The target was the PTS sugar transporter subunit IIA from Mycoplasmoides fastidiosum.

Target sequence: MSQQSKLFDPDMLAWSDEIKDWKTAVYKGVDLLVQQNKATPELATAIFATTDKFGPYYVFEPGLALLHAEPNSHSLTAATSTLILKDNVIFADQADKQARIIITMAAPDSNSHIDLIAEFSKVFGDQELKNQILQVQSLTEFKKLVKI

Starting binder: EEEEEEEEEGLSEEQKRLRRQIKILKEFIRAYKPMLEIIEEEIEEAEEDPEGDEEELEELIDEYNPIKPNLRDLEELLEEVEEAQ

Predicted structure:
Amino acid sequence: MSQQSKLFDPDMLAWSDEIKDWKTAVYKGVDLLVQQNKATPELATAIFATTDKFGPYYVFEPGLALLHAEPNSHSLTAATSTLILKDNVIFADQADKQARIIITMAAPDSNSHIDLIAEFSKVFGDQELKNQILQVQSLTEFKKLVKI
Amino acid sequence: EEEEEEEEEGLSEEQKRLRRQIKILKEFIRAYKPMLEIIEEEIEEAEEDPEGDEEELEELIDEYNPIKPNLRDLEELLEEVEEAQ
């Protein structure tokens, strides 16, 4: 089997038709990490604090968000969770900051932080794969696209 | 998208991916620079305040310490990808 992407883990992957609100999406993305002991619930608080201070900078193209706070004690082990929503949610009341593919990053130190960002940039630098991911209609489809 | 596709004509698939990876890394850097500037200014103001709250300054420094090396690491990664281009 070819090397799997370090970015995606099927144990921290979820689909929701019900989440319509960005704060609920943040809580769910963090909870996927908490349930696997990659982060503590306070990671969500850190993401909200960063959003209040700097805006939703982590939504830098339509459909896709990489939720993160700076490396801190709320991240226990380097990992990401992936939450896929039926429809885009609007982040922090900024209409141009919308996403339905919500990746939440836990990074306990600077080395793991940059490694995950590098992996994110490699995956989403593939335009065809990115476009296919943005259009997925099920977890089964997503798993096939990213080979997990 | 059409314009972007025409600019990439004649490039290998790896070169196209590297160009897009560079664009993503530049977006991260563009987000981090003003964050760092804001926190640096807040730290300077807190340090200069004779009635300053030591707890508040400690919180600012804790917020600052991870951002500066993250920006440096992003800039180094960008250089590495640009050299592979």

All structures and binding effects described here were computed, and none should be taken as an experimental result.

The first step was F28E+I39T+D73Q. The binder's Phe28 had packed against target Phe60, Leu66, Ile117 and Phe120, its Ile39 against Phe54, and its Asp73 against Ile114. Predicted affinity was lower. Glu28 hydrogen-bonded to target His68 but kept only Ile117 of its old partners, and Thr39 hardly reached Phe54. Gln73 added contacts with target Ser110 and Asn111. Putting a charge into a hydrophobic patch was a likely cost, though it was not tested alone.

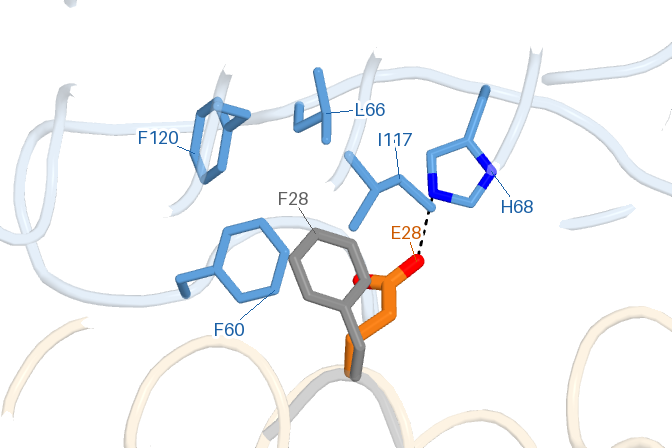
F28E beside target Phe60, Leu66, His68, Ile117 and Phe120, with the old side chain gray, the new one orange and target residues blue. Here and below, any dashes link polar atoms that lie close in one sampled model; the discussion ignores those that don't recur across predictions.

A31I enlarged a binder alanine that rested on target Tyr57. The score was essentially unchanged. Ile31 also reached target Phe60, so there seemed to be room for a larger side chain but little reward for it. The starting design remained the parent sequence.

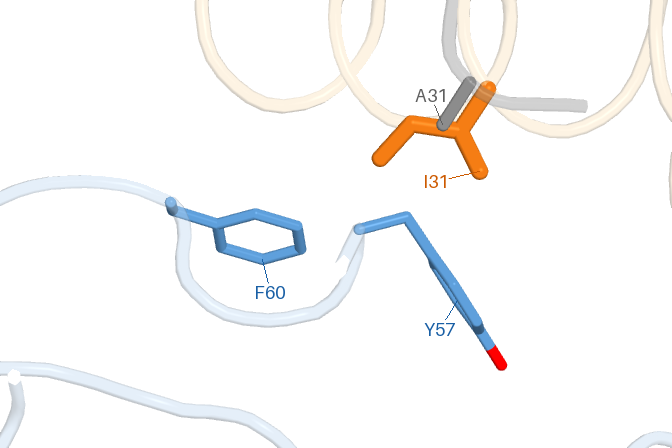
A31I with target Tyr57 and Phe60.

Next came P66K, at a proline in the binder's second helix that packed on target Glu70. This mutation was expected to enhance affinity and was carried forward. Lys66 only grazed target Glu70 and Pro71, while binder Ile67 gained packing on Phe54 and binder Asp73 a hydrogen bond to Ser110. Removing the proline may have let the helix settle better, and a positive charge may have suited the nearby glutamate.

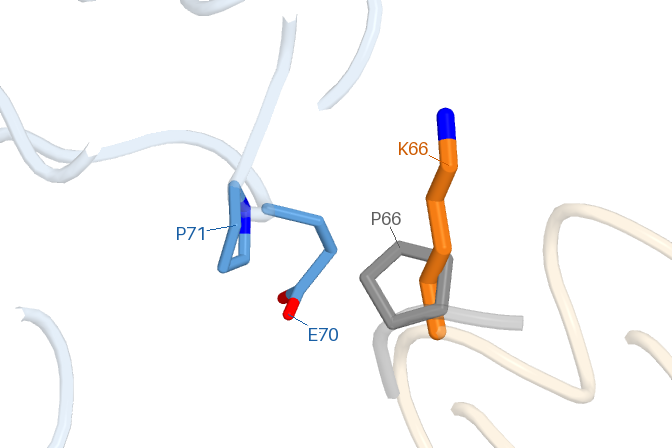
P66K with target Glu70 and Pro71.

In L25I+D73N+L77G, the binder's Leu25 had touched target Ser121, Asp73 had met Ser110 and Ile114, and Leu77 had covered Ile114 and Ala118. The result was far inferior by the score. Asn73 kept similar partners, but neither Ile25 nor Gly77 held a steady contact. Glycine was the main suspect, since it both removes hydrophobic packing and tends to destabilize a helix.

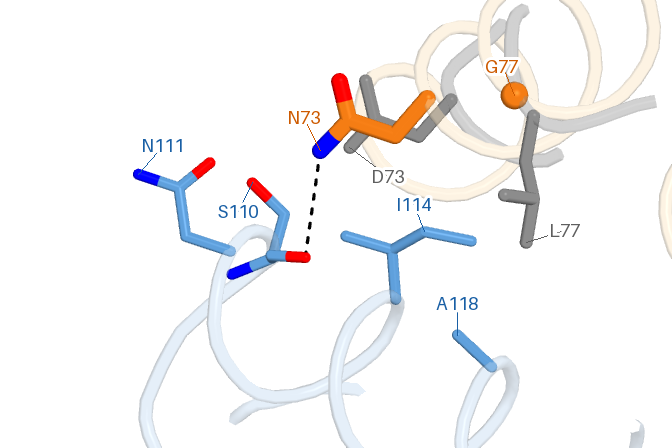
D73N and L77G with target Ser110, Asn111, Ile114 and Ala118.

L25A+F28K+M35Q+N70D changed the binder's Leu25 and Phe28 together with Met35, which lay on target Phe54 and Tyr57, and Asn70, which hydrogen-bonded to target Glu70 and touched His113. Predicted affinity fell sharply. No reliable binding mode emerged, so the new contacts could not be read. Plausibly, too much hydrophobic surface had been removed at once.

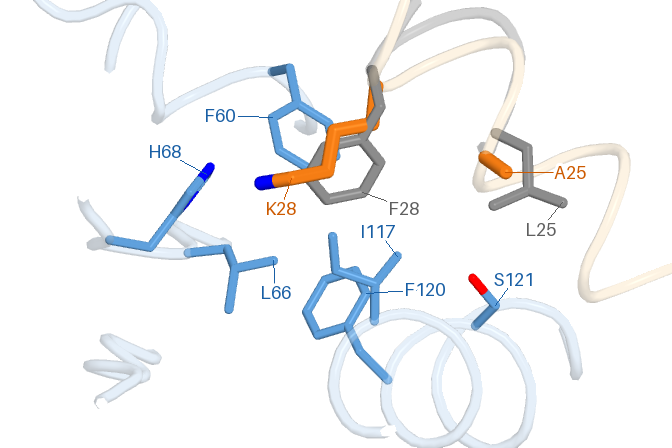
F28K and L25A with target Phe60, Leu66, His68, Ile117, Phe120 and Ser121.

Q21L replaced a binder glutamine that hydrogen-bonded to target Ser121 and packed on Ser121 and Lys122. It was expected to reduce affinity. Leu21 touched target Ala118 and Ser121 but left Lys122, and binder Arg17, Arg20 and Leu25 each lost some packing. That rearrangement may have outweighed a new salt bridge from Arg20 to target Asp126.

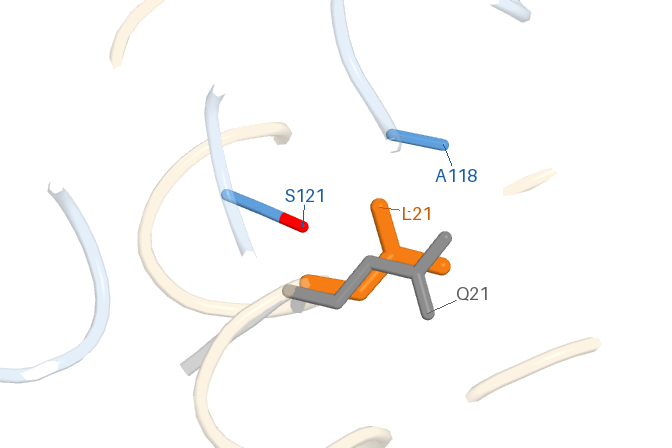
Q21L with target Ala118 and Ser121, the old binder laid onto the new pose.

With R17Y, the binder gave up an arginine that lay against target Gly125. The variant scored as inferior to the parent sequence. Tyr17 touched target Gly125 and Asp126, while binder Gln21 slipped off Lys122. A bulky ring may have fitted this polar edge poorly, though the contacts did not settle it.

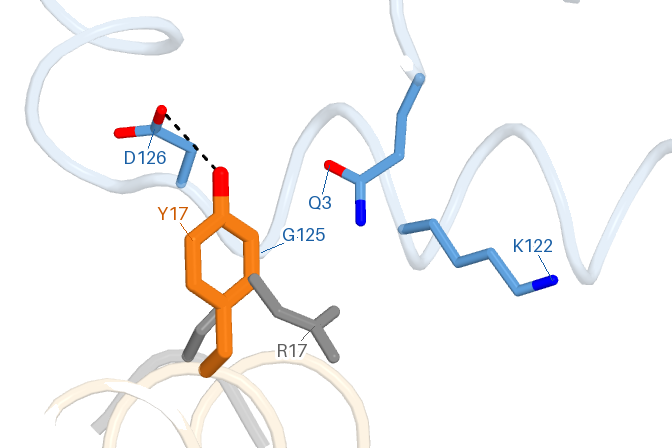
R17Y with target Gln3, Lys122, Gly125 and Asp126.

The following step was I39V+E63Q+N70L. The binder's Ile39 had packed on target Phe54, Glu63 had formed a salt bridge with Lys53, and Asn70 had bonded to target Glu70. Predicted affinity was higher, and all three mutations entered the parent sequence. Val39 kept Phe54, Gln63 hydrogen-bonded to target Lys53 and Glu70, and Leu70 packed on target Pro71, His113 and Ile114. Binder Lys66 also gained a hydrogen bond to the Pro71 backbone. Better nonpolar packing and less negative charge near target Glu70 could both have helped, but no mutation was isolated.

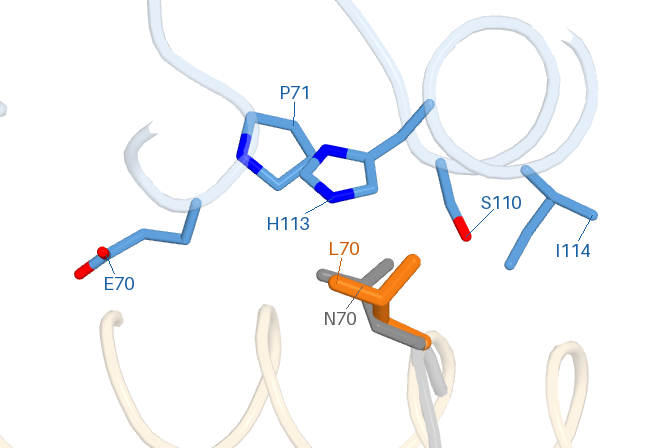
N70L with target Glu70, Pro71, Ser110, His113 and Ile114.

F28M altered only the binder ring that now contacted target Phe60, Leu66, His68, Ile117 and Phe120. Affinity was predicted to drop. Met28 lost target Leu66 and His68, and binder Tyr32 lost its hydrogen bond to His113. Hydrophobicity alone was apparently not enough, and the site seemed to need a broad, flat ring to fill it.

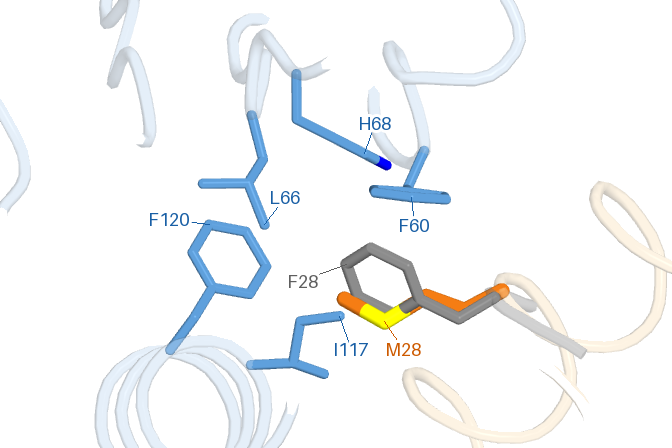
F28M with target Phe60, Leu66, His68, Ile117 and Phe120.

R20A+Y32Q+V39M+L74A involved both binder helices. Arg20 had touched target Gly125 and bonded to Gln127, and Tyr32 had packed on Tyr57 and bonded to His68 and His113. Val39 had met target Phe54, and Leu74 had covered Ile114 and Ile117. Predicted affinity was much lower. Met39 kept its partner, but Ala20 retained only Gly125, and Gln32 and Ala74 scarcely reached the target. Shrinking several interface side chains probably added up.

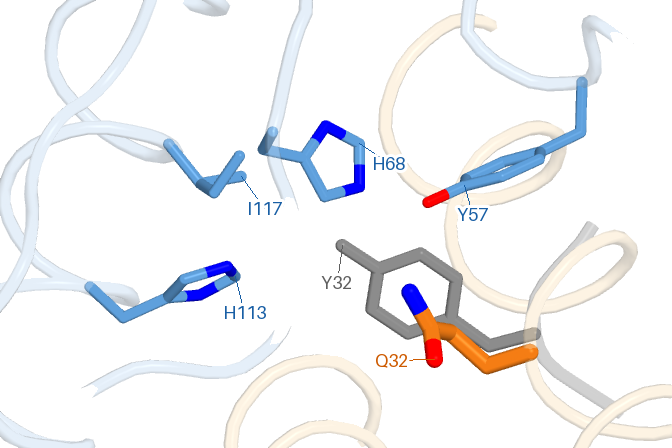
Y32Q with target Tyr57, His68, His113 and Ile117.

E27K reversed the charge of a binder residue that packed on target Phe60. It made no appreciable difference to the score and was not adopted at this step. Lys27 kept the packing, hydrogen-bonded to the Phe60 backbone and formed a salt bridge with target Glu61. Such polar pairs often gain little because they compete with water.

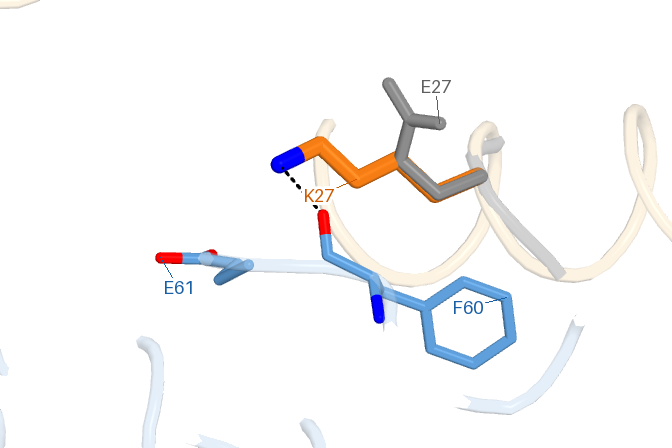
E27K with target Phe60 and Glu61.

Q21Y revisited the binder glutamine on target Ser121 and Lys122. Predicted affinity stayed about level, so the parent sequence was kept. Tyr21 packed on both residues without the hydrogen bond, which suggested that the bond was dispensable. Unlike leucine, it still reached Lys122.

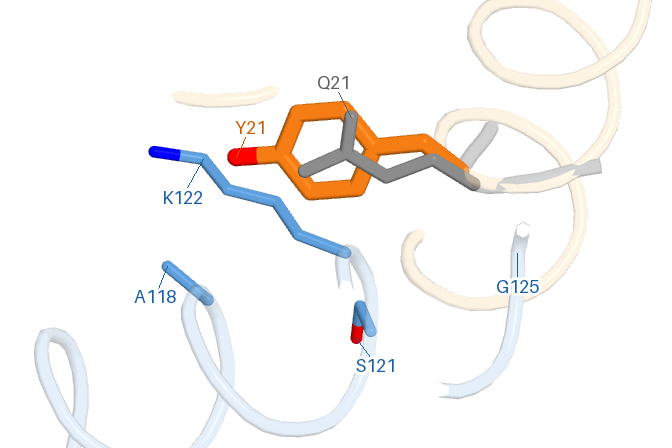
Q21Y with target Ala118, Ser121, Lys122 and Gly125.

R20L+F28L+V39W replaced the binder's partner for target Gly125 and Gln127, its ring in the hydrophobic patch, and its valine on Phe54. The combination was expected to reduce affinity greatly. Leu20 could not hydrogen-bond to Gln127, and Leu28 held only target Phe60 and Ile117. Trp39 extended to target Glu70, while binder Gln63 and Lys66 lost their hydrogen bonds. An underfilled patch and crowding by the tryptophan were both plausible causes.

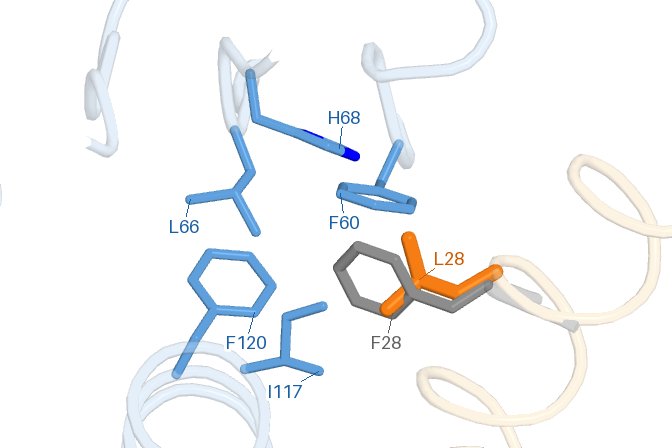
F28L with target Phe60, Leu66, His68, Ile117 and Phe120.

Q21R+I24V+M35F changed the binder's Gln21, its Met35 on target Phe54 and Tyr57, and its Ile24, which packed on target Phe120, Ser121 and Phe124. By the score it was far inferior. The modelled complex was too uncertain to assign contacts. Arginine near target Lys122, a shorter residue at 24 or a bulkier one at 35 could each have contributed.

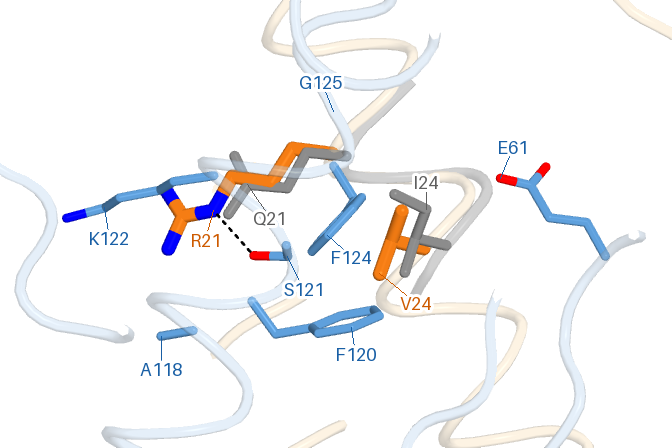
Q21R and I24V with target residues including Phe120, Ser121, Lys122 and Phe124.

P69N removed a second-helix binder proline that only brushed target Ser110. No real change in affinity was predicted, and the mutation was left out. Asn69 was just as peripheral, so replacing a helical proline did not seem to be a benefit in itself.

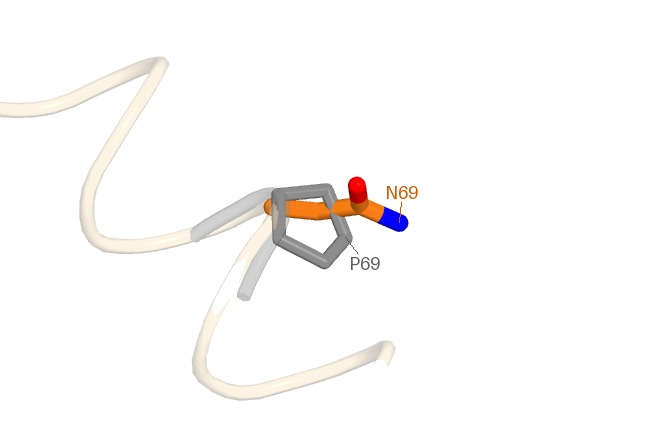
P69N, with no target residue close enough to be drawn.

Then came L25I+E27K+M35H+D73M. The binder's Leu25 had touched target Ser121, Glu27 had touched Phe60, Met35 had lain on Phe54 and Tyr57, and Asp73 had bonded to Ser110 and packed on Ile114. This set was superior by the score and became the parent sequence. Ile25 made little contact, Lys27 again paired with target Glu61, and His35 kept both aromatic partners. Met73 spread over target Ser110, Asn111 and Ile114. Since E27K alone had been neutral, the methionine's packing or the histidine's ring seemed likelier sources of the gain, though neither was tested separately.

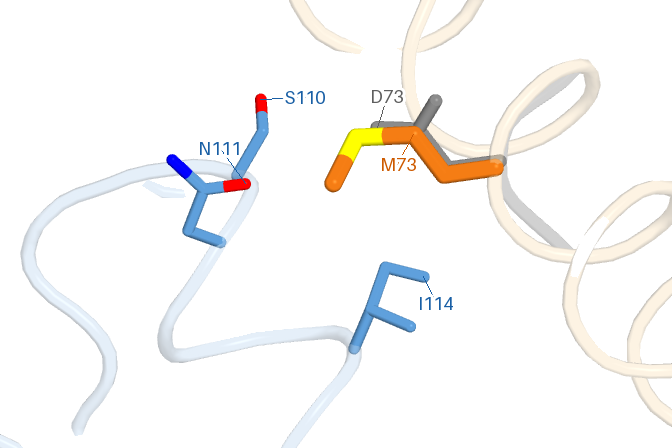
D73M with target Ser110, Asn111 and Ile114.

In E3S+I24M+Y32F+I67V, the binder's Glu3 had no steady contact, Ile24 sat on target Phe120, Ser121 and Phe124, Tyr32 bonded to His68 and His113, and Ile67 packed on target Glu70. A large loss of affinity was predicted. Ser3 stayed off the interface and Met24 kept the same partners, but Val67 nearly lost Glu70 and Phe32 only packed on His68. Losing the tyrosine hydroxyl, and with it the bonds to the histidines, probably contributed.

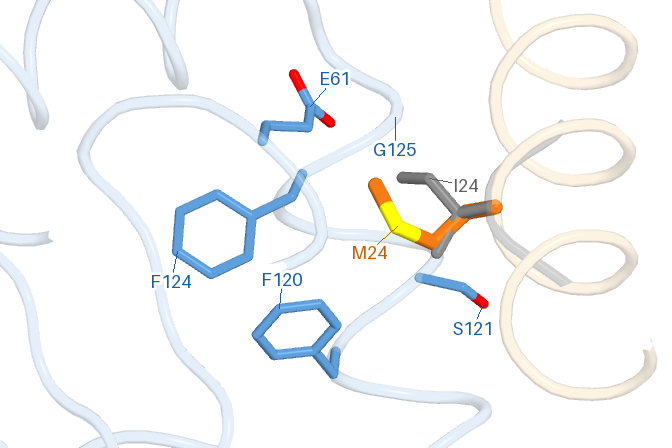
I24M with target Glu61, Phe120, Ser121, Phe124 and Gly125.

E7N+R17H+Q21M changed the binder's Glu7, which had no steady contact, Arg17 on target Gly125 and Asp126, and Gln21 on Ser121 and Lys122. It scored about the same as the parent sequence and was not kept. Asn7 remained off the interface, His17 touched Gly125 and hydrogen-bonded to the Lys122 backbone, and Met21 packed on Ser121 and Lys122. This edge apparently tolerated some exchange of side chains.

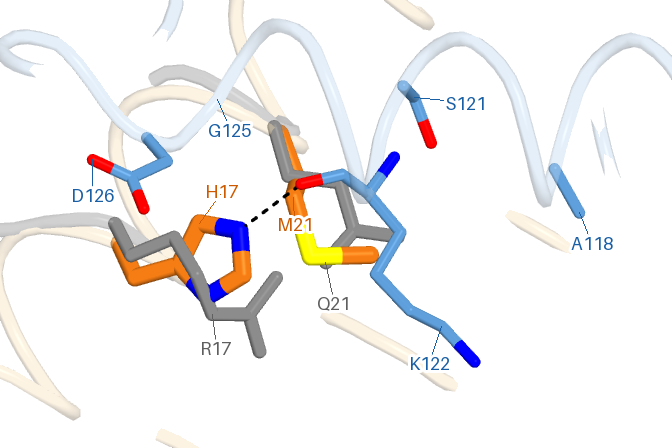
R17H and Q21M with target Ala118, Ser121, Lys122, Gly125 and Asp126.

The best design carried L25I+E27K+M35H+I39V+E63Q+P66K+N70L+D73M. Its predicted affinity was far higher than that of the starting binder, and its interface was modelled with confidence.

Final binder: EEEEEEEEEGLSEEQKRLRRQIKIIKKFIRAYKPHLEIVEEEIEEAEEDPEGDEEELEELIDQYNKIKPLLRMLEELLEEVEEAQ

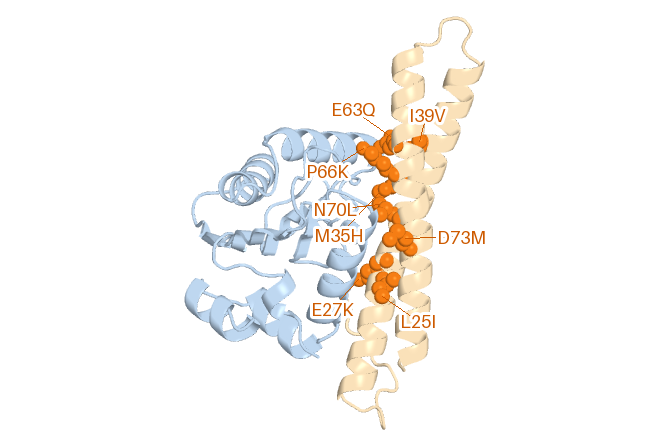
The final complex, with the target pale blue, the binder pale orange and side chains that differ from the start as orange spheres.

Overall, the predictions favored a hydrophobic core with well-placed polar groups around it. The clearest preference was for binder Phe28 against target Phe60, Leu66, Ile117 and Phe120. Evidence from combined mutations also supported keeping binder Ile24 on Phe120 and Phe124, and Tyr32 with its hydroxyl at His68 and His113. Target Phe54 was well served by histidine at binder position 35 and a compact valine at 39.

On the second helix, the favored designs covered the target surface around Ile114, Ile117 and Ala118 with binder Leu70, Met73, Leu74 and Leu77. They faced target Lys53, Glu70 and Pro71 with a neutral Gln63 and a positive Lys66. Binder positions 27, 31 and 69 were more forgiving, as was 21 in variants that still reached target Lys122.

The predictions argued against charged or non-aromatic residues at binder position 28, leucine at 21 and tyrosine at 17. Less directly, they disfavored trimming the interface leucines, removing the Tyr32 hydroxyl and putting a bulky residue at 39. Extra hydrogen bonds or salt bridges at the rim did not by themselves raise predicted affinity.